# Substitutions in an antibody Fv against a UPF0058 family protein

The target was a UPF0058 family protein from Natrialbaceae: MREQELINLHALLFEVRASLEREDGVPSSSFEDYDAQPVRPAHIHRRKEAHERAIDLLLNDIVDCVQRRPPPDQTIPT

The starting Fv was: VH: QVQLVQSGAEVKKPGASVKVSCKGSGYTFALFLIHWVRQAPGQRLEWIGEIRPLIERTKYNQKFKGRVTLTVDISASTAYMELSSLRSEDTAVYYCARAVKYRGYRFWDIWGQGTLVTVSS VL: DVVMTQSPLSLPVTPGEPASISCRSSQSLLNSNGYTLLNWYLQKPGQSPQLLIYGASNRFSGVPDRFSGSGSGTDFTLKISRVEAEDVGVYYCMQSLPDPVTFGQGTKVEIK

Computed backbone of the complex, before any changes:
Amino acid sequence: MREQELINLHALLFEVRASLEREDGVPSSSFEDYDAQPVRPAHIHRRKEAHERAIDLLLNDIVDCVQRRPPPDQTIPT
Amino acid sequence: QVQLVQSGAEVKKPGASVKVSCKGSGYTFALFLIHWVRQAPGQRLEWIGEIRPLIERTKYNQKFKGRVTLTVDISASTAYMELSSLRSEDTAVYYCARAVKYRGYRFWDIWGQGTLVTVSS
Amino acid sequence: DVVMTQSPLSLPVTPGEPASISCRSSQSLLNSNGYTLLNWYLQKPGQSPQLLIYGASNRFSGVPDRFSGSGSGTDFTLKISRVEAEDVGVYYCMQSLPDPVTFGQGTKVEIK
């Protein structure tokens, strides 16, 4: 994947995280592995490998959160 | 149902290469790490490496670096492991496995059925 | 590399009796967030490995409650309270804290 495409993906995944926290009440502690490293999408001058590592951790945290959610049948009162 | 289905057994001569495939189904293939491991007769399981399909990020066991290449074809939901410069000690069953994170734990929940690779003169 | 050492390597058991398998790591498997990254797998004859225990002590979904794991740091134990015929196979401990991922030698459990 090209560096700019990778940074764009990092930004997209970070917005998915923000939506999970804002819309679904996911606590920020669900992203502790991602939060333990300093690289963020806005750090466009950081190496490609740094963004790759950050994305890897963020994906793990997102997928874990999504798999623990109730299914989207919407019969559950909330 | 979630499963990993591997390619069939291979017989190779020393110095050749082998490419084993691992097709995932029943889940979003691109989002989960795929690990590769092998087990030679009478030996312990030995980690070869891992790949994150979505970004094609790889890590290799240093013992295999330079001889192993992990790749994916996301459109086919398939991971590949290629091992070159084969030796008789590379005779083993090769497995792919999907890794998951659950809270702070990491484990492999789904394994392929294994691919026997035999290297003999 | 983290060395994983299992004992015994062979464990003949009578059905209905308990079994106990030890695993020792050459370094602590506790990560910086307080999670122990030690897993137990069973490889039944002719099958690929299947997960039994994750995080030293947590039973994976569908694993019978006769299986239990314990331990911390570098010393870990898998126990089977009453061995059944379907429990035969090779048991492996596995660490996933540092690369490379490493496994124990395996413990072959068989009916005597």

Residues are numbered sequentially along each chain, with the antibody's marked VH or VL. Every structure and binding outcome here was computed, and none was measured.

The site was largely helical. Target Leu6, Leu9, Ile55 and Leu59 formed a hydrophobic patch under CDR-H2. Nearby, the acidic target residues Asp33, Asp56, Asp61 and Asp64 met CDR-H2 and CDR-H3, the latter also reaching target Arg68. Each mutant was made from the best design so far, called the template.

## 1. VH p.Arg52Met

VH Arg52 formed a salt bridge with target Asp56, hydrogen-bonded to its backbone and to target Asn60, and lay against target Leu59. Methionine was predicted to weaken binding greatly, and arginine stayed. The mutant could not be placed reliably, probably because methionine offers neither the charge nor the hydrogen-bond donors of a guanidinium group.

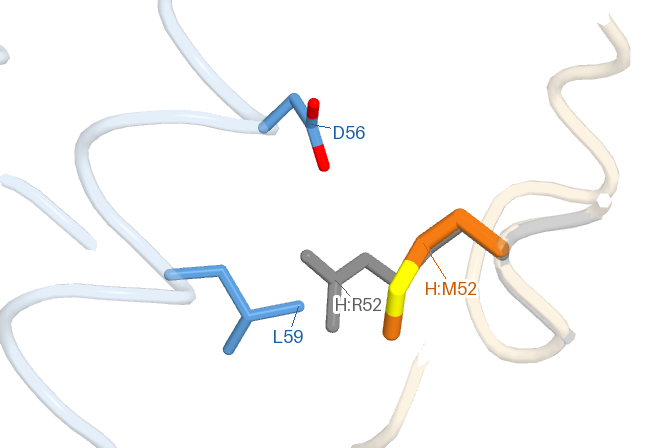
VH p.Arg52Met, with the old binder overlaid on the new pose, the old side chain gray, the new orange, and target Asp56 and Leu59 blue. Throughout, dashed lines are the polar contacts of just the one model drawn; some don't hold up in repeat predictions, and the text doesn't count them.

## 2. VH p.Arg57Tyr

VH Arg57 rested on target Glu52 and Arg53 and formed a salt bridge with target Asp56. Tyrosine left predicted binding about the same and was not kept. The pose shifted, and the ring retained the packing while adding a hydrogen bond to target Glu49, perhaps offsetting the lost salt bridge.

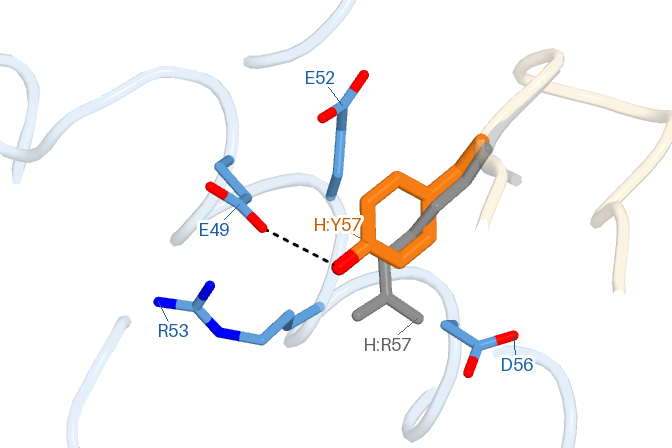
VH p.Arg57Tyr with target Glu49, Glu52, Arg53 and Asp56.

## 3. VH p.Arg57Leu

The same arginine, lying against target Glu52, Arg53 and Asp56, became leucine. This was predicted to strengthen binding, and the mutant became the template.

Leucine packed against target Glu52 and Asp56 in a shifted pose. VH Leu31 left target Val63, but VH Lys101 and the VH Gly104 backbone reached target Asp64, and VH Tyr102 reached target Gln67. The gain may have come from this closer seating of CDR-H3.

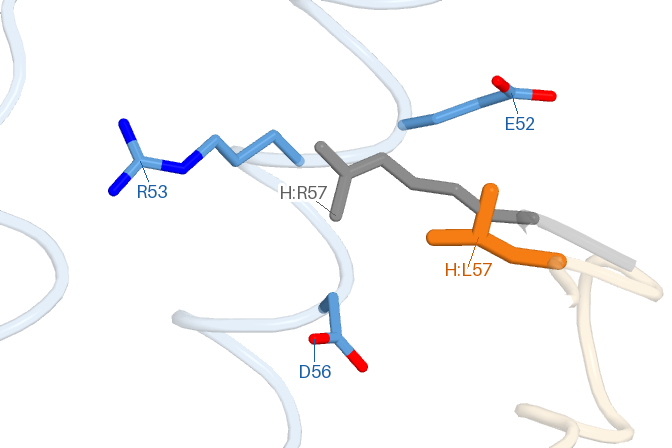
VH p.Arg57Leu with target Glu52, Arg53 and Asp56.

## 4. VH p.Leu33Lys and VL p.Ala56Val

VH Leu33 only grazed target Asp56 and Asn60, while VL Ala56 had no consistent contact. Together the substitutions were predicted to strengthen binding, and both were carried forward. The lysine formed a salt bridge with target Asp56, whereas the valine remained uninvolved. That bridge is a plausible explanation, although neither substitution was tested alone.

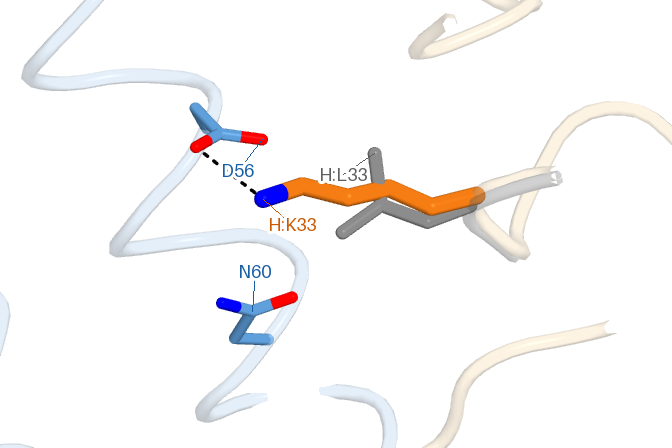
VH p.Leu33Lys with target Asp56 and Asn60.

## 5. VH p.Tyr102Trp

VH Tyr102 lay against target Gln67 and Arg68. With tryptophan, predicted binding was essentially unchanged, so the template stood. The larger ring touched target Gln67, Arg69, Pro70 and Pro71, and other VH residues met this proline-rich tail, while VL Tyr35 lost its hydrogen bond to target Glu32. The wider footprint brought no evident net benefit.

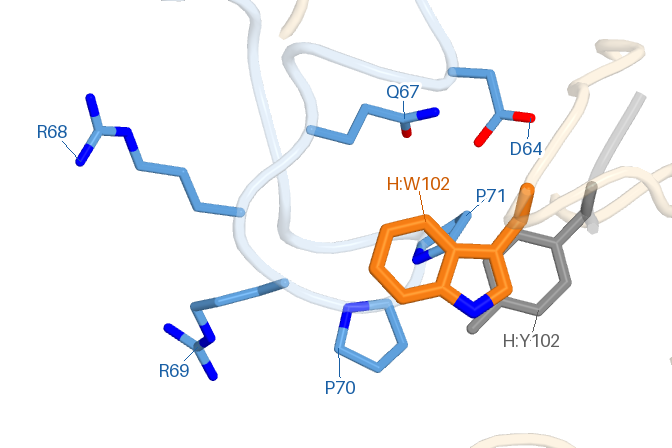
VH p.Tyr102Trp with target Asp64 and Gln67 through Pro71.

## 6. VH p.Leu57Met and VH p.Arg103Pro

VH Leu57 touched target Glu52 and Asp56, and the VH Arg103 backbone hydrogen-bonded to target Asp64. The pair was predicted to weaken binding sharply and was discarded.

Methionine kept leucine's contacts and added target Arg53. Proline lost the backbone bond, and neighboring CDR-H3 packing on target Asp64 and Gln67 disappeared. Proline lacks an amide hydrogen and restricts the backbone, making it the likelier culprit, though its effect was not isolated.

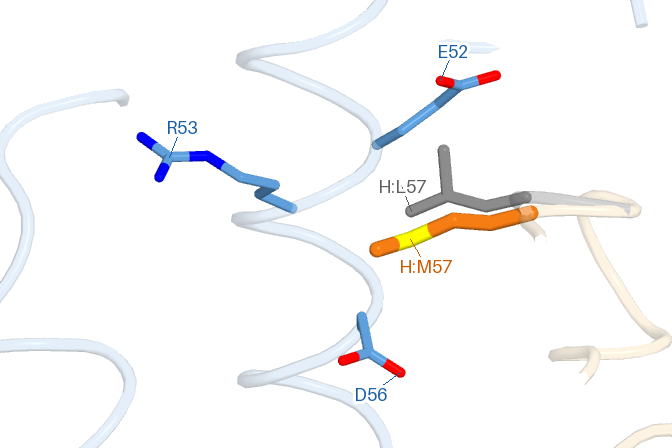
VH p.Leu57Met with target Glu52, Arg53 and Asp56.

## 7. VH p.Val100Thr

VH Val100 made only glancing contact with target Gln67. Threonine was predicted to strengthen binding and entered the template. It hydrogen-bonded to that glutamine, and VL Tyr35 gained packing against target Glu32. Being almost the same shape as valine, threonine probably supplied a polar partner without crowding the loop.

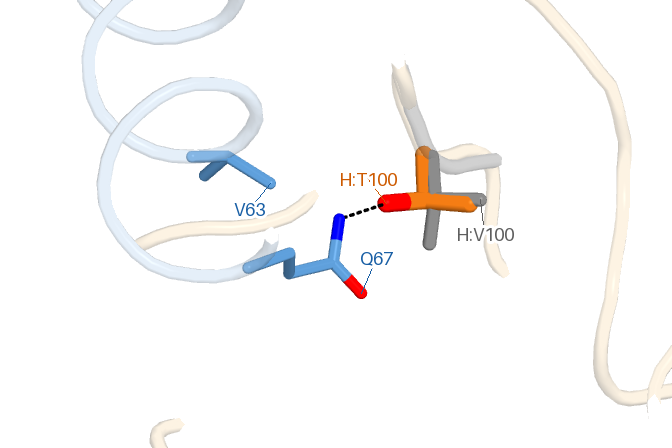
VH p.Val100Thr with target Val63 and Gln67.

## 8. VH p.Arg103Asn

VH Arg103 held target Asp64 through its backbone and lay against target Arg68 despite their like charges. Asparagine made little difference to predicted binding and was not adopted. It preserved the backbone bond and hydrogen-bonded to target Arg68, while VL Tyr35 lost its packing on target Glu32. The backbone may matter more here than the side chain.

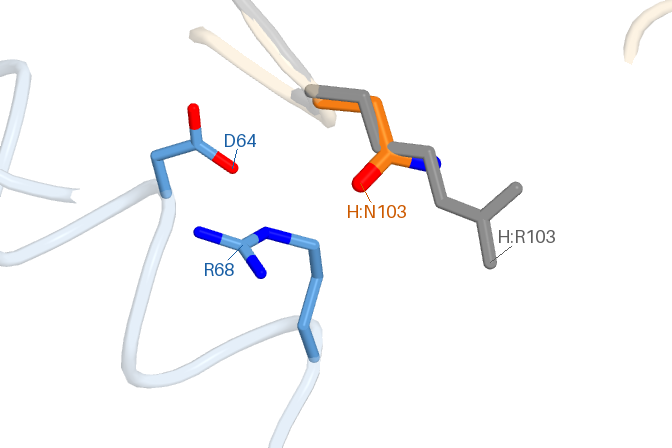
VH p.Arg103Asn with target Asp64 and Arg68.

## 9. VH p.Phe32Arg and VH p.Arg103His

VH Phe32 sat on target Val63, and VH Arg103 contacted target Asp64 and Arg68. This mutant was predicted to weaken binding and was dropped.

Histidine kept the backbone bond and packing. The new arginine still touched target Val63 and hydrogen-bonded to target Gln67, but VH Thr100, Lys101 and Tyr102 all lost that glutamine. Competition for it could explain the result, although histidine may have contributed.

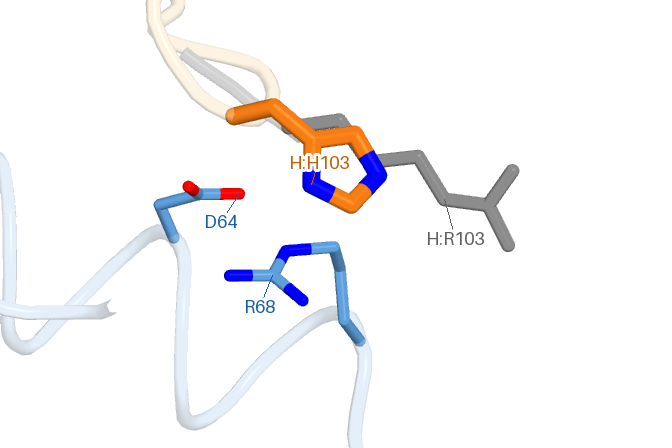
VH p.Arg103His with target Asp64 and Arg68.

## 10. VH p.Tyr102Asn

The VH Tyr102 ring covered target Gln67 and Arg68. Replacing it was predicted to weaken binding severely, so tyrosine remained. Asparagine scarcely reached target Asp64 and Arg68. Although VH Phe32 picked up target Gln67, the backbone bonds from VH Lys101 to target Gln67 and VH Gly104 to target Asp64 vanished, suggesting that a large ring helps seat the whole loop.

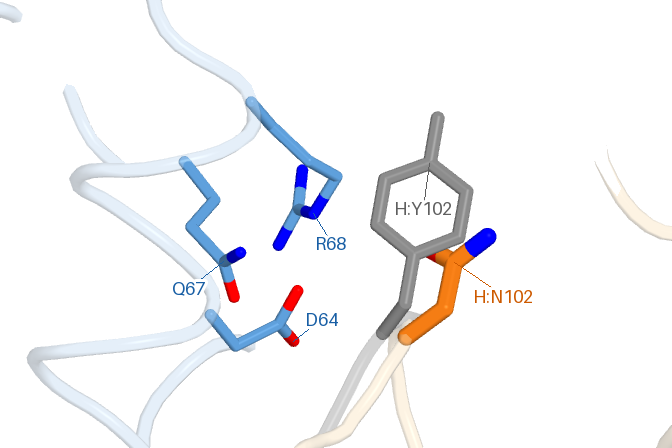
VH p.Tyr102Asn with target Asp64, Gln67 and Arg68.

## 11. VH p.Arg106Lys

VH Arg106 formed a salt bridge with target Asp33. Predicted binding held roughly steady with lysine, and the template was retained. The shorter side chain lost the bridge and merely brushed target Asn60. The bridge may have been dispensable because VH Lys101 also paired with that aspartate.

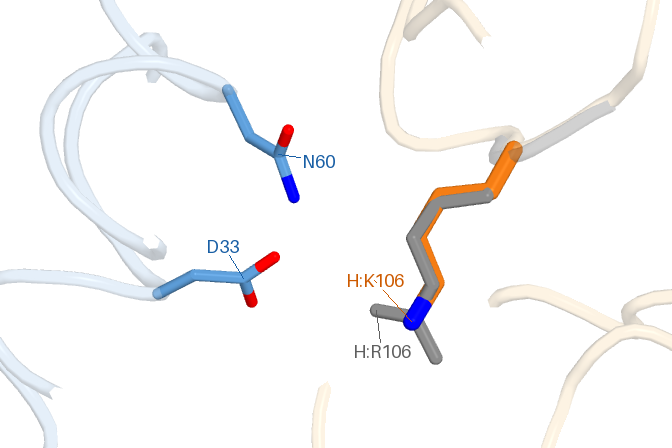
VH p.Arg106Lys with target Asp33 and Asn60.

## 12. VH p.Leu54Ile and VH p.Tyr102His

VH Leu54 nestled among target Leu9, Leu13 and Leu59, while VH Tyr102 touched target Gln67 and Arg68. The combination was predicted to weaken binding and was set aside.

Isoleucine reached only target Leu9. Histidine kept target Arg68 and hydrogen-bonded to target Asp64 but left the glutamine, and VH Arg103 and VL Tyr35 also lost packing. Poorer fit at either substituted position could have been responsible.

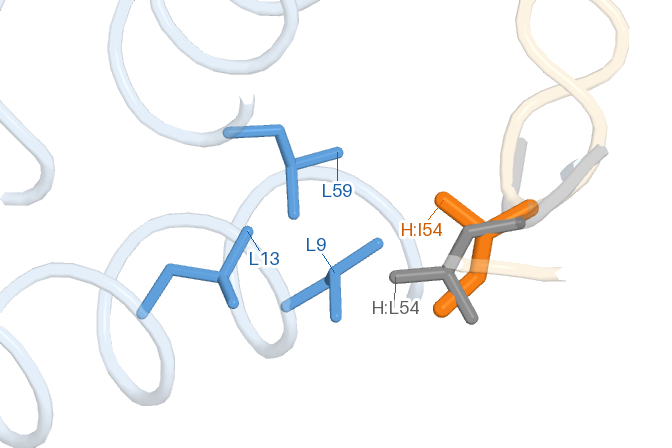
VH p.Leu54Ile with target Leu9, Leu13 and Leu59.

## 13. VH p.Ala99Gly

VH Ala99 had no persistent contact with the target. Glycine was predicted to leave binding much as it was and was not carried forward. It made no steady contact either, and the separation of VH Ile55 from target Met1 apparently cost little.

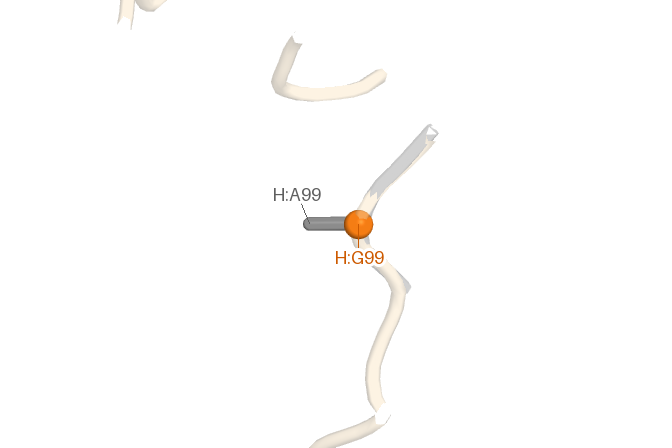
VH p.Ala99Gly, with no target residue near enough to draw.

## 14. VH p.Leu54His and VH p.Leu57Asn

VH Leu54 contacted target Leu9, Leu13 and Leu59, and VH Leu57 lay on target Glu52 and Asp56. The substitutions were predicted to weaken binding greatly, and both leucines stayed. No trustworthy pose emerged. Putting polar groups on and beside the hydrophobic patch probably undermined CDR-H2 packing, but their separate effects are unknown.

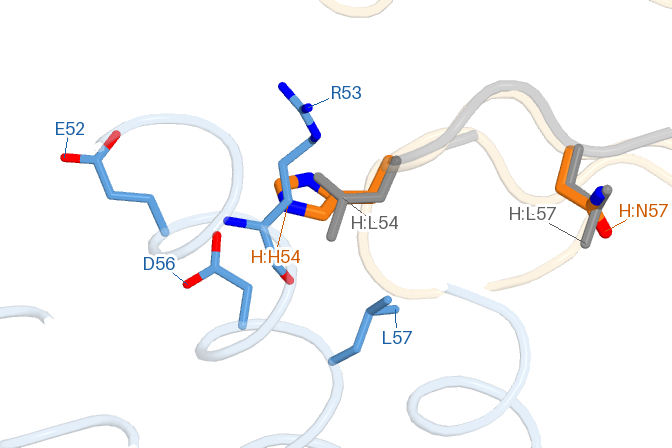
VH p.Leu54His and p.Leu57Asn, with the old binder overlaid on the new pose, beside target Glu52, Arg53, Asp56 and Leu57.

## 15. VL p.Asn33Leu

VL Asn33 touched target Glu32 and hydrogen-bonded to target Asp33. Predicted binding barely moved with leucine, leaving the template unchanged. Leucine packed against both residues without the hydrogen bond, suggesting that this bond was replaceable.

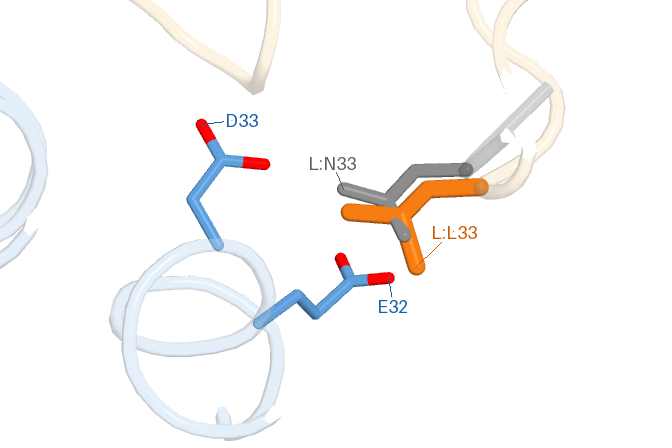
VL p.Asn33Leu with target Glu32 and Asp33.

## The resulting design

The best design was mutant 7, carrying VH p.Leu33Lys, p.Arg57Leu and p.Val100Thr with VL p.Ala56Val. Together these were predicted to strengthen binding greatly over the start, and the interface was modelled with confidence.

Its sequence was: VH: QVQLVQSGAEVKKPGASVKVSCKGSGYTFALFKIHWVRQAPGQRLEWIGEIRPLIELTKYNQKFKGRVTLTVDISASTAYMELSSLRSEDTAVYYCARATKYRGYRFWDIWGQGTLVTVSS VL: DVVMTQSPLSLPVTPGEPASISCRSSQSLLNSNGYTLLNWYLQKPGQSPQLLIYGVSNRFSGVPDRFSGSGSGTDFTLKISRVEAEDVGVYYCMQSLPDPVTFGQGTKVEIK

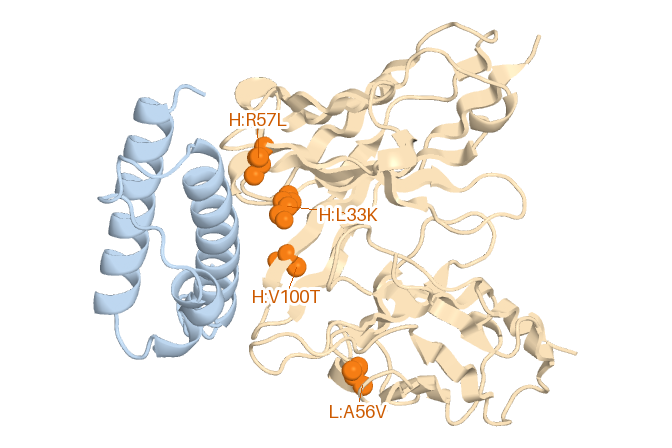
The final complex, with the target pale blue, the Fv pale orange and side chains that differ from the start as orange spheres.

## What this target wants

The predictions favor an interface carried mainly by VH. Around target Asp56, they favor positive hydrogen-bond donors: VH Arg52 and, less certainly, VH Lys33. On and beside the hydrophobic patch, they favor aliphatic side chains. VH Leu57 has direct support, whereas VH Leu54 was changed only in pairs and VH Ile55 was never varied.

Along target Asp64, Gln67 and Arg68, they favor a small hydroxyl side chain at VH 100, a large aromatic ring at VH 102, and a CDR-H3 backbone free to hydrogen-bond. VH Lys101, also never varied, paired with target Asp33 and Asp61.

They argue against removing the VH Arg52 guanidinium or putting a small polar residue at VH 102. Paired substitutions also caution against proline at VH 103, arginine at VH 32, and polar residues at both VH 54 and 57. Reaching into the target's proline-rich tail offered no predicted gain.